# Minibinder variants against an anti-sigma factor antagonist

The target is an anti-sigma factor antagonist from Bacteria candidate phyla.

Target sequence: MELQTVQTRGVTVVVLTGDLDLSAAEHIKHGLTGLILADCIEKGHSKVVVDLGAVPFIDSSGLAVLVAAMKQARATGGDLRLCALQDEVWSVLEMTGLTNHIVVHGDRQEALSSWE

Starting binder: SNDANLPAGVLSTKELDKNIGTIFKAARLFDPLQRANRDLKEAKKSKDKELRKELKKKMKEGVEVVKDGVKGFPKIHKFFKKLKKKVEAQ

The predicted pose of the binder on its target:
Amino acid sequence: MELQTVQTRGVTVVVLTGDLDLSAAEHIKHGLTGLILADCIEKGHSKVVVDLGAVPFIDSSGLAVLVAAMKQARATGGDLRLCALQDEVWSVLEMTGLTNHIVVHGDRQEALSSWE
Amino acid sequence: SNDANLPAGVLSTKELDKNIGTIFKAARLFDPLQRANRDLKEAKKSKDKELRKELKKKMKEGVEVVKDGVKGFPKIHKFFKKLKKKVEAQ
Repeated sequence: MELQTVQTRGVTVVVLTGDLDLSAAEHIKHGLTGLILADCIEKGHSKVVVDLGAVPFIDSSGLAVLVAAMKQARATGGDLRLCALQDEVWSVLEMTGLTNHIVVHGDRQEALSSWE
Repeated sequence: SNDANLPAGVLSTKELDKNIGTIFKAARLFDPLQRANRDLKEAKKSKDKELRKELKKKMKEGVEVVKDGVKGFPKIHKFFKKLKKKVEAQ
């Protein structure tokens, strides 16, 4: 599991690669928490887009990381939004009802434009 | 929580907190079945017949675990039936 970041148009884009499961959860949670804190210190809020285009699998541990990070970002006055979900990952969010609570876009450009 | 400026149609963090227990109960119920389905897909790529047989057994066991847990949750039950049908078609 890899985490890469790009800053663009006032948004922190986080690109994840690999399975977002129990083995990755601590590493990704640490990365997201640190990015959101840094954004809050530097900008007064954290606007995050997590690109899941290279994530073929997510389980409950991975969902917990995304939910915790989303709540943290919202607490700063920003948000954490998702994009580029593969079909099976989308089905997990839909089945659990998380699609009603986390903003999901089809691709990165739609997600970036959602802040405009 | 600060929910200012959420897009229309997105439920608040307060609503999330009310539902969080049910959301993660559903997610955890499916964890073993999702893992087995993923492993079965990988086993098909390698054409390992014994591994595929073992993983199909794990899928059957996971289906039985989920079967009792999805009662009273029609949306989850519908998703479970789709997954079961896909596995059996293999």

All structures and binding outcomes here are computed predictions, not measurements.

## The leading loop and early helix 1

Step 1 makes Asn2Trp and Leu16His in the starting binder. Asn2, in the leading loop, touches target Ala75 and Gly77; Leu16, in helix 1, meets target Lys71 and His101. Due to these swaps, the predicted interaction is severely undermined. No reliable pose emerges, so contacts cannot tell which swap is responsible.

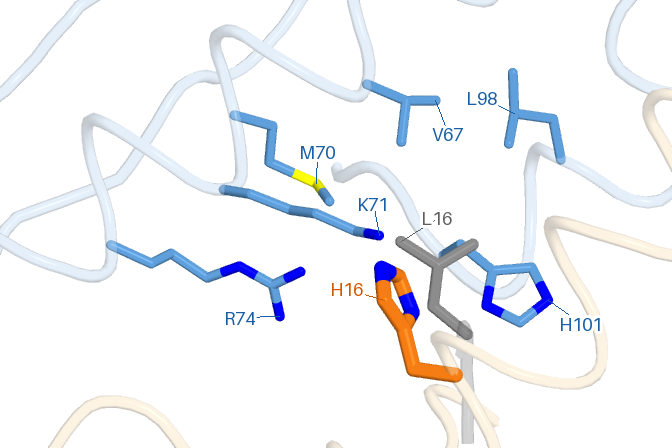
Leu16His near target Val67, Lys71 and His101, with the old side chain gray, the new one orange and target residues blue. Each close-up shows one of several predicted models, with close polar atoms joined by dashes; some don't hold up in repeat predictions, and the text doesn't count them.

Step 2 pairs Leu11Val with Gln34Leu. Loop residue Leu11 touches target Asn100 and His101; Gln34, in helix 1, touches target Phe57 and hydrogen-bonds to the Ile58 backbone. The change seems to do little to predicted binding. Val11 keeps its contacts, including a backbone-to-backbone hydrogen bond with Asn100. Leu34 trades its hydrogen bond for a possibly compensating contact with target Val92.

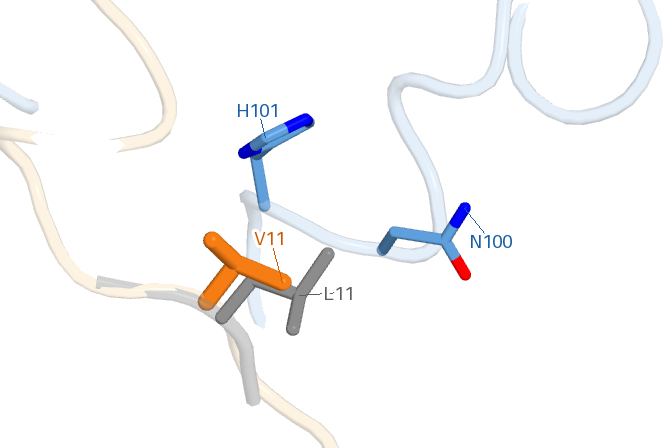
Leu11Val beside target Asn100 and His101.

Step 3, Asp17Glu, lengthens a helix 1 residue salt-bridged to target Lys71. Introducing it is expected to leave binding intact. Glu17 keeps the bridge, suggesting that either acid can reach, though binder Thr13 loses contact with that lysine.

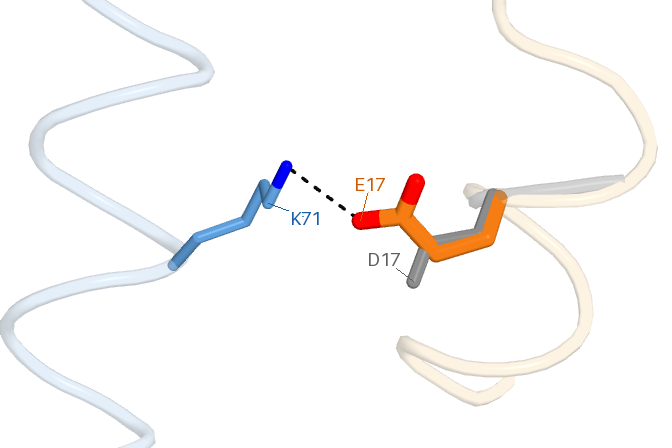
Asp17Glu beside target Lys71.

Step 4 combines Pro7Gln and Ile23Leu. Loop residue Pro7 rests against target Val103, and Ile23, in helix 1, against target Thr96 and Leu98. With these swaps, the modelled interaction is undisturbed. Both replacements keep those partners, and leucine plausibly offers much the same nonpolar bulk as isoleucine.

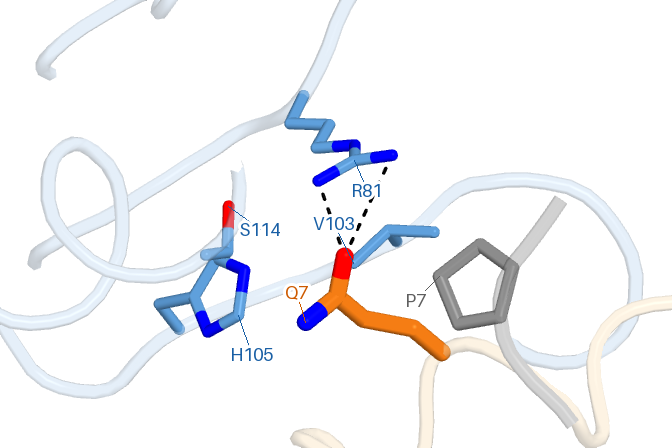
Pro7Gln near target Arg81 and Val103.

Step 5 tries Pro7Trp and Asp17Gln, at the contact with target Val103 and the bridge to target Lys71. The change seems to hurt predicted binding. Trp7 finds no steady partner, binder Leu6 and Val10 lose their contacts, and Gln17 holds Lys71 by only a hydrogen bond. Either the loosened loop or the missing charge could outweigh new contacts along helix 1.

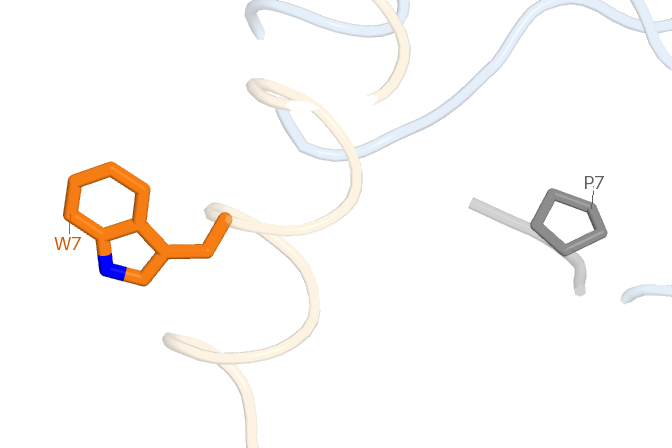
Pro7Trp, with the old binder laid onto the new pose.

Step 6, Ile23His, replaces the side chain lying against target Thr96 and Leu98. Introducing it is predicted to lower binding. His23 touches target Gly97 and Leu98, and binder Phe24 loses target Val67. The polar ring probably suits this largely nonpolar patch less well than isoleucine or leucine.

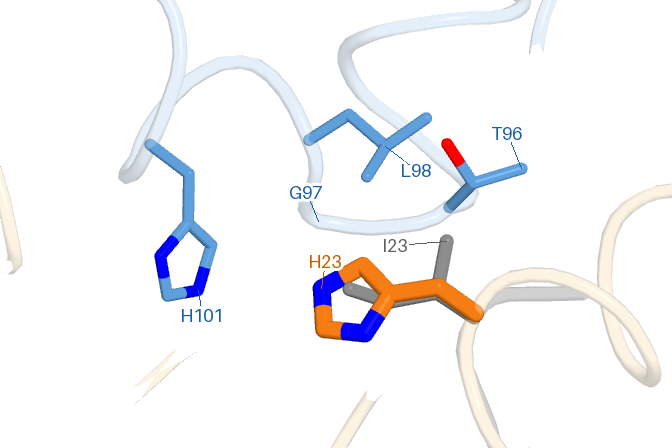
Ile23His among target Thr96, Gly97, Leu98 and His101.

Step 7 joins Asp17Trp and Ile23Ser, altering the partners of target Lys71 and of target Thr96 and Leu98. Due to the pair, the computed interaction is badly weakened, and no dependable pose remains. Removing a charge and a nonpolar contact together may be the cause.

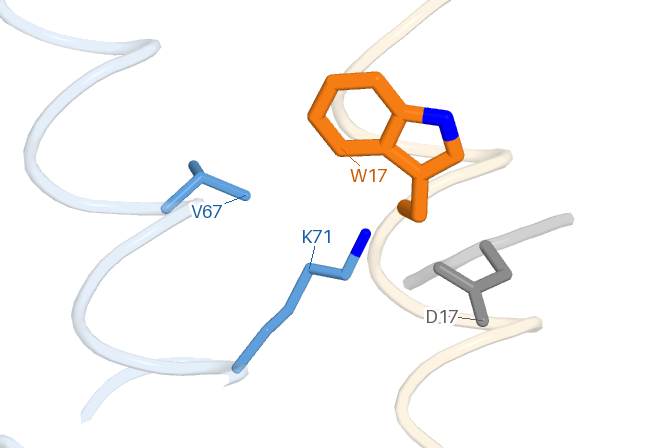
Asp17Trp near target Val67 and Lys71.

Step 8 makes Ile20Glu and Gln34Asn in helix 1. Ile20 only grazes target Val67; Gln34 meets target Phe57 and the Ile58 backbone. The change seems to help predicted binding, and this variant replaces the start as the running best. Glu20 adds a salt bridge to target Lys71, while Asn34 keeps glutamine's contacts. The bridge is a plausible reason, but neither swap is tested alone.

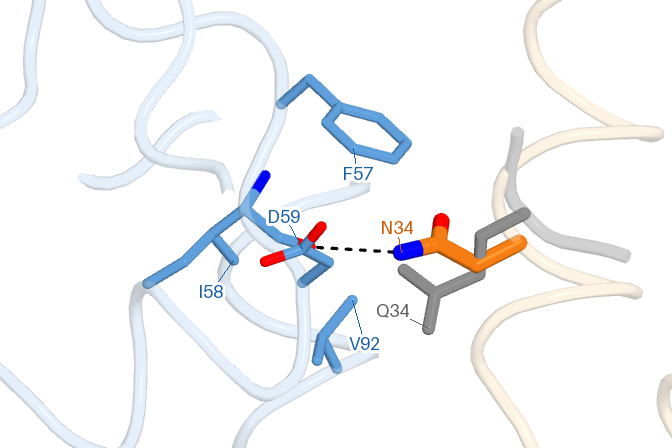
Gln34Asn near target Phe57, Ile58, Asp59 and Val92.

## The helical face and neighbouring loop

Step 9 applies Pro7Ile and Phe79Asp to the new running best. Pro7 now touches target Arg81 and Val103; Phe79, in helix 3, leans on target Met95. Introducing both is expected to lower binding. Ile7 has no lasting contact, nearby loop contacts slip, and Asp79 merely brushes target Glu94, a like charge. Lost packing at either site could be responsible.

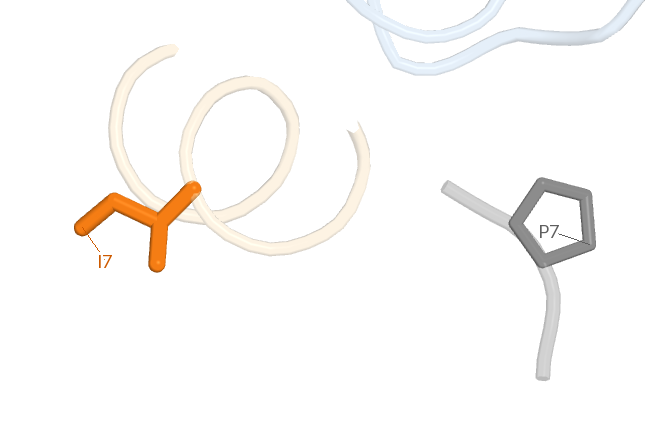
Pro7Ile, with the old binder overlaid on the new pose.

Step 10 combines Ala27Leu and Asp31Thr in helix 1. Both original residues touch target Ser60, and Asp31 hydrogen-bonds to its side chain and backbone. Due to these swaps, the predicted interaction is greatly undermined. Leu27 additionally reaches target Leu63 and Thr96, but Thr31 only skims target Phe57 and binder Asn34 disengages. The lost hydrogen bonds may explain this, as may crowding by leucine.

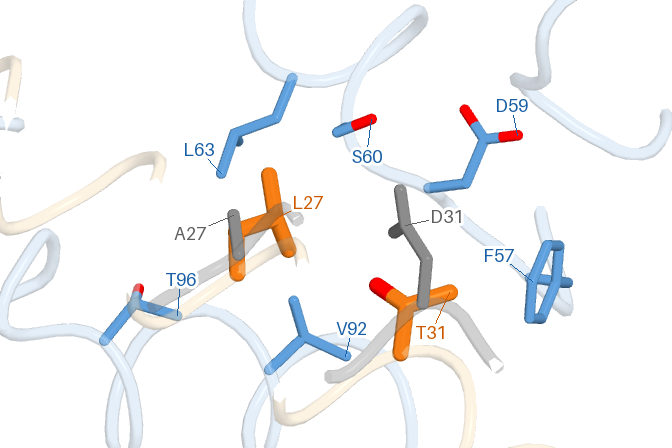
Ala27Leu and Asp31Thr near target Phe57, Ser60, Leu63 and Thr96.

Step 11 pairs Phe24Asp with Lys75His. Phe24, in helix 1, covers target Leu63, Ala64 and Val67; Lys75, in helix 3, touches target Met95. The change appears to hurt modelled binding. Asp24 only grazes target Ser60, and His75 has no steady partner. A carboxylate is probably a poor cover for the hydrophobic patch, though either swap may contribute.

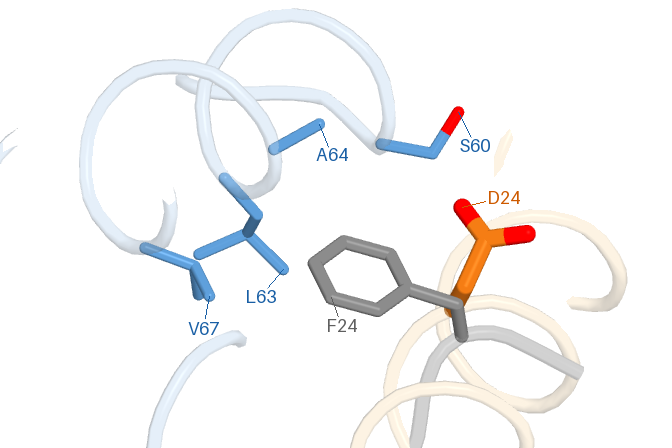
Phe24Asp near target Ser60, Leu63, Ala64 and Val67.

Step 12, Lys25Ala, shortens a helix 1 residue with no stable target contact. Introducing it is predicted to leave binding intact. Ala25 makes none either, consistent with a position outside the interface.

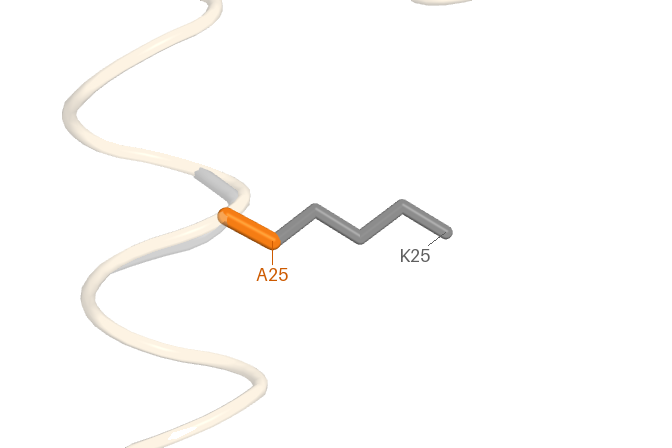
Lys25Ala in the binder.

Step 13, Asn34Arg, alters the residue meeting target Phe57 and the Ile58 backbone. With this swap, the computed interaction is essentially undisturbed. Arg34 keeps both contacts and adds target Val92, so the position appears permissive. The running best retains asparagine.

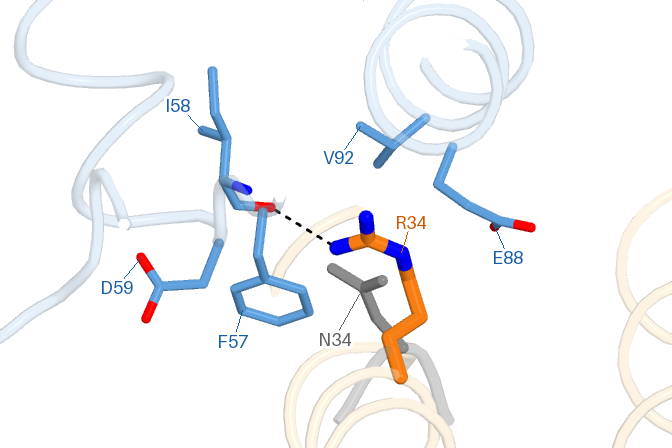
Asn34Arg near target Phe57, Ile58, Glu88 and Val92.

Step 14 makes Asn5Tyr and Asp17Ser. In the loop, the Asn5 backbone hydrogen-bonds to target Arg81; Asp17 bridges to target Lys71. The change seems to hurt predicted binding. Tyr5 loses touch, binder Leu6, Pro7 and Val10 shed contacts, and Ser17 scarcely reaches Lys71. Again, loop disruption and lost charge are both plausible causes.

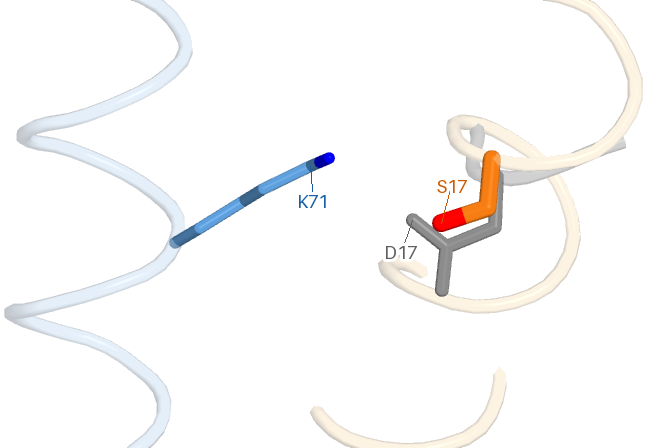
Asp17Ser beside target Lys71.

Step 15, Ala26Thr, enlarges a helix 1 residue that just brushes target Thr96. Introducing it is expected to lower binding. Thr26 meets target Met95 and contacts appear elsewhere, while binder Asn34 loses its hydrogen bond. These shifts do not clearly explain the result; threonine's weaker helix preference may matter.

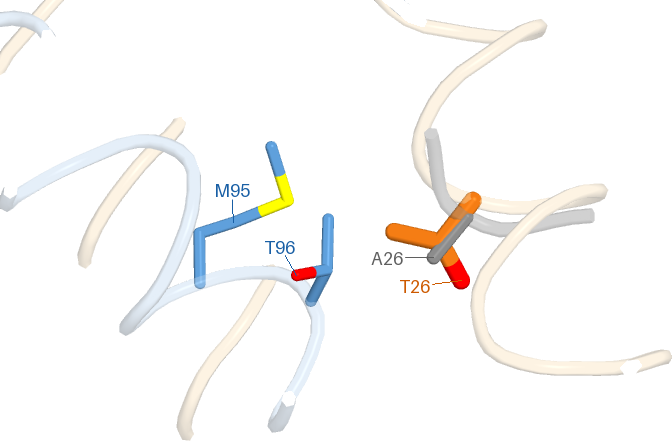
Ala26Thr beside target Met95 and Thr96.

Step 16, Phe80Tyr, adds a hydroxyl to a helix 3 residue without a steady target partner. Due to this swap, the predicted interaction is reinforced, and the variant becomes the running best. Tyr80 also lacks a steady partner, so contacts do not explain the gain.

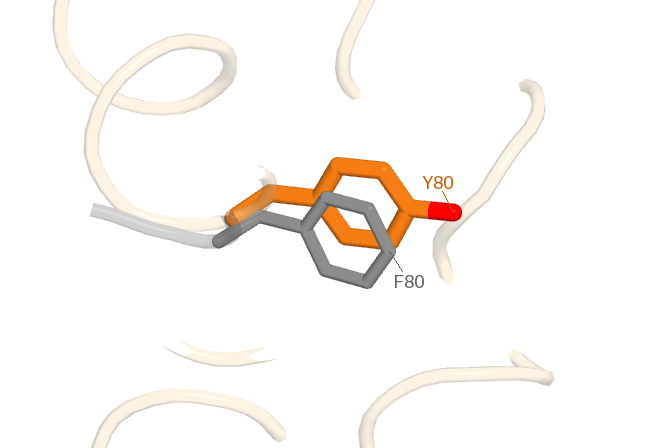
Phe80Tyr in the binder.

Step 17, Asp31Met, replaces the acid hydrogen-bonded to target Ser60. The change seems to hurt predicted binding severely. Met31 touches target Asp59 and Val92 instead, while binder Ala27 and Asn34 lose their contacts. Together with the threonine variant, this suggests that aspartate's hydrogen bonds hold this stretch of helix in place.

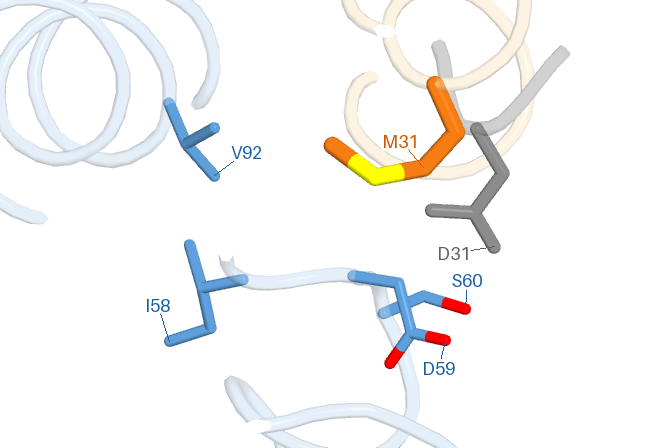
Asp31Met near target Ile58, Asp59, Ser60 and Val92.

## The whole interface

The best design overall carries Ile20Glu, Gln34Asn and Phe80Tyr, and its predicted binding is far better than the start's.

Final binder: SNDANLPAGVLSTKELDKNEGTIFKAARLFDPLNRANRDLKEAKKSKDKELRKELKKKMKEGVEVVKDGVKGFPKIHKFYKKLKKKVEAQ

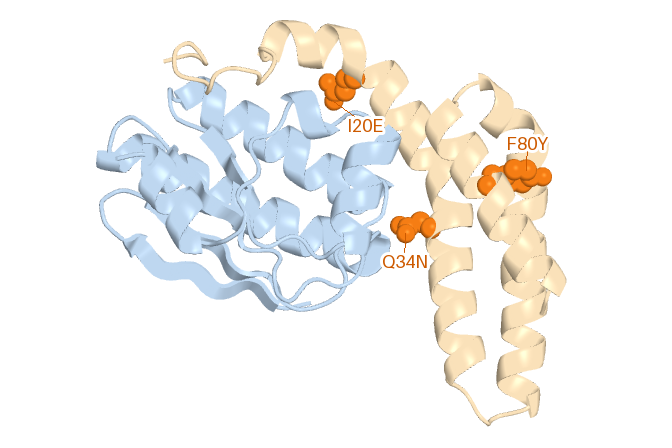
The final complex, with the target pale blue, the binder pale orange and side chains that differ from the start as orange spheres.

The predictions favor a binder that lays one helix across the target, with Asp31 hydrogen-bonded to target Ser60. They favor aliphatic bulk at binder position 23 against target Leu98, and alanine over threonine at 26. Paired swaps suggest, less certainly, acids at 17 and 20 for target Lys71, Phe24 over target Leu63, Ala64 and Val67, and Phe79 against target Met95.

Binder position 34, beside target Phe57, accepts varied side chains, and tyrosine is preferred at 80 for unclear reasons. Binder Arg35, Arg38 and Lys41 bridge to target Asp59, Asp19 and Glu88, respectively, but are never varied.

The predictions argue against giving up the Ser60 hydrogen bonds, placing polar residues on the nonpolar patches, or removing the charge at 17. They also disfavor variants that loosen the leading loop from target Arg74, His101 and Val103.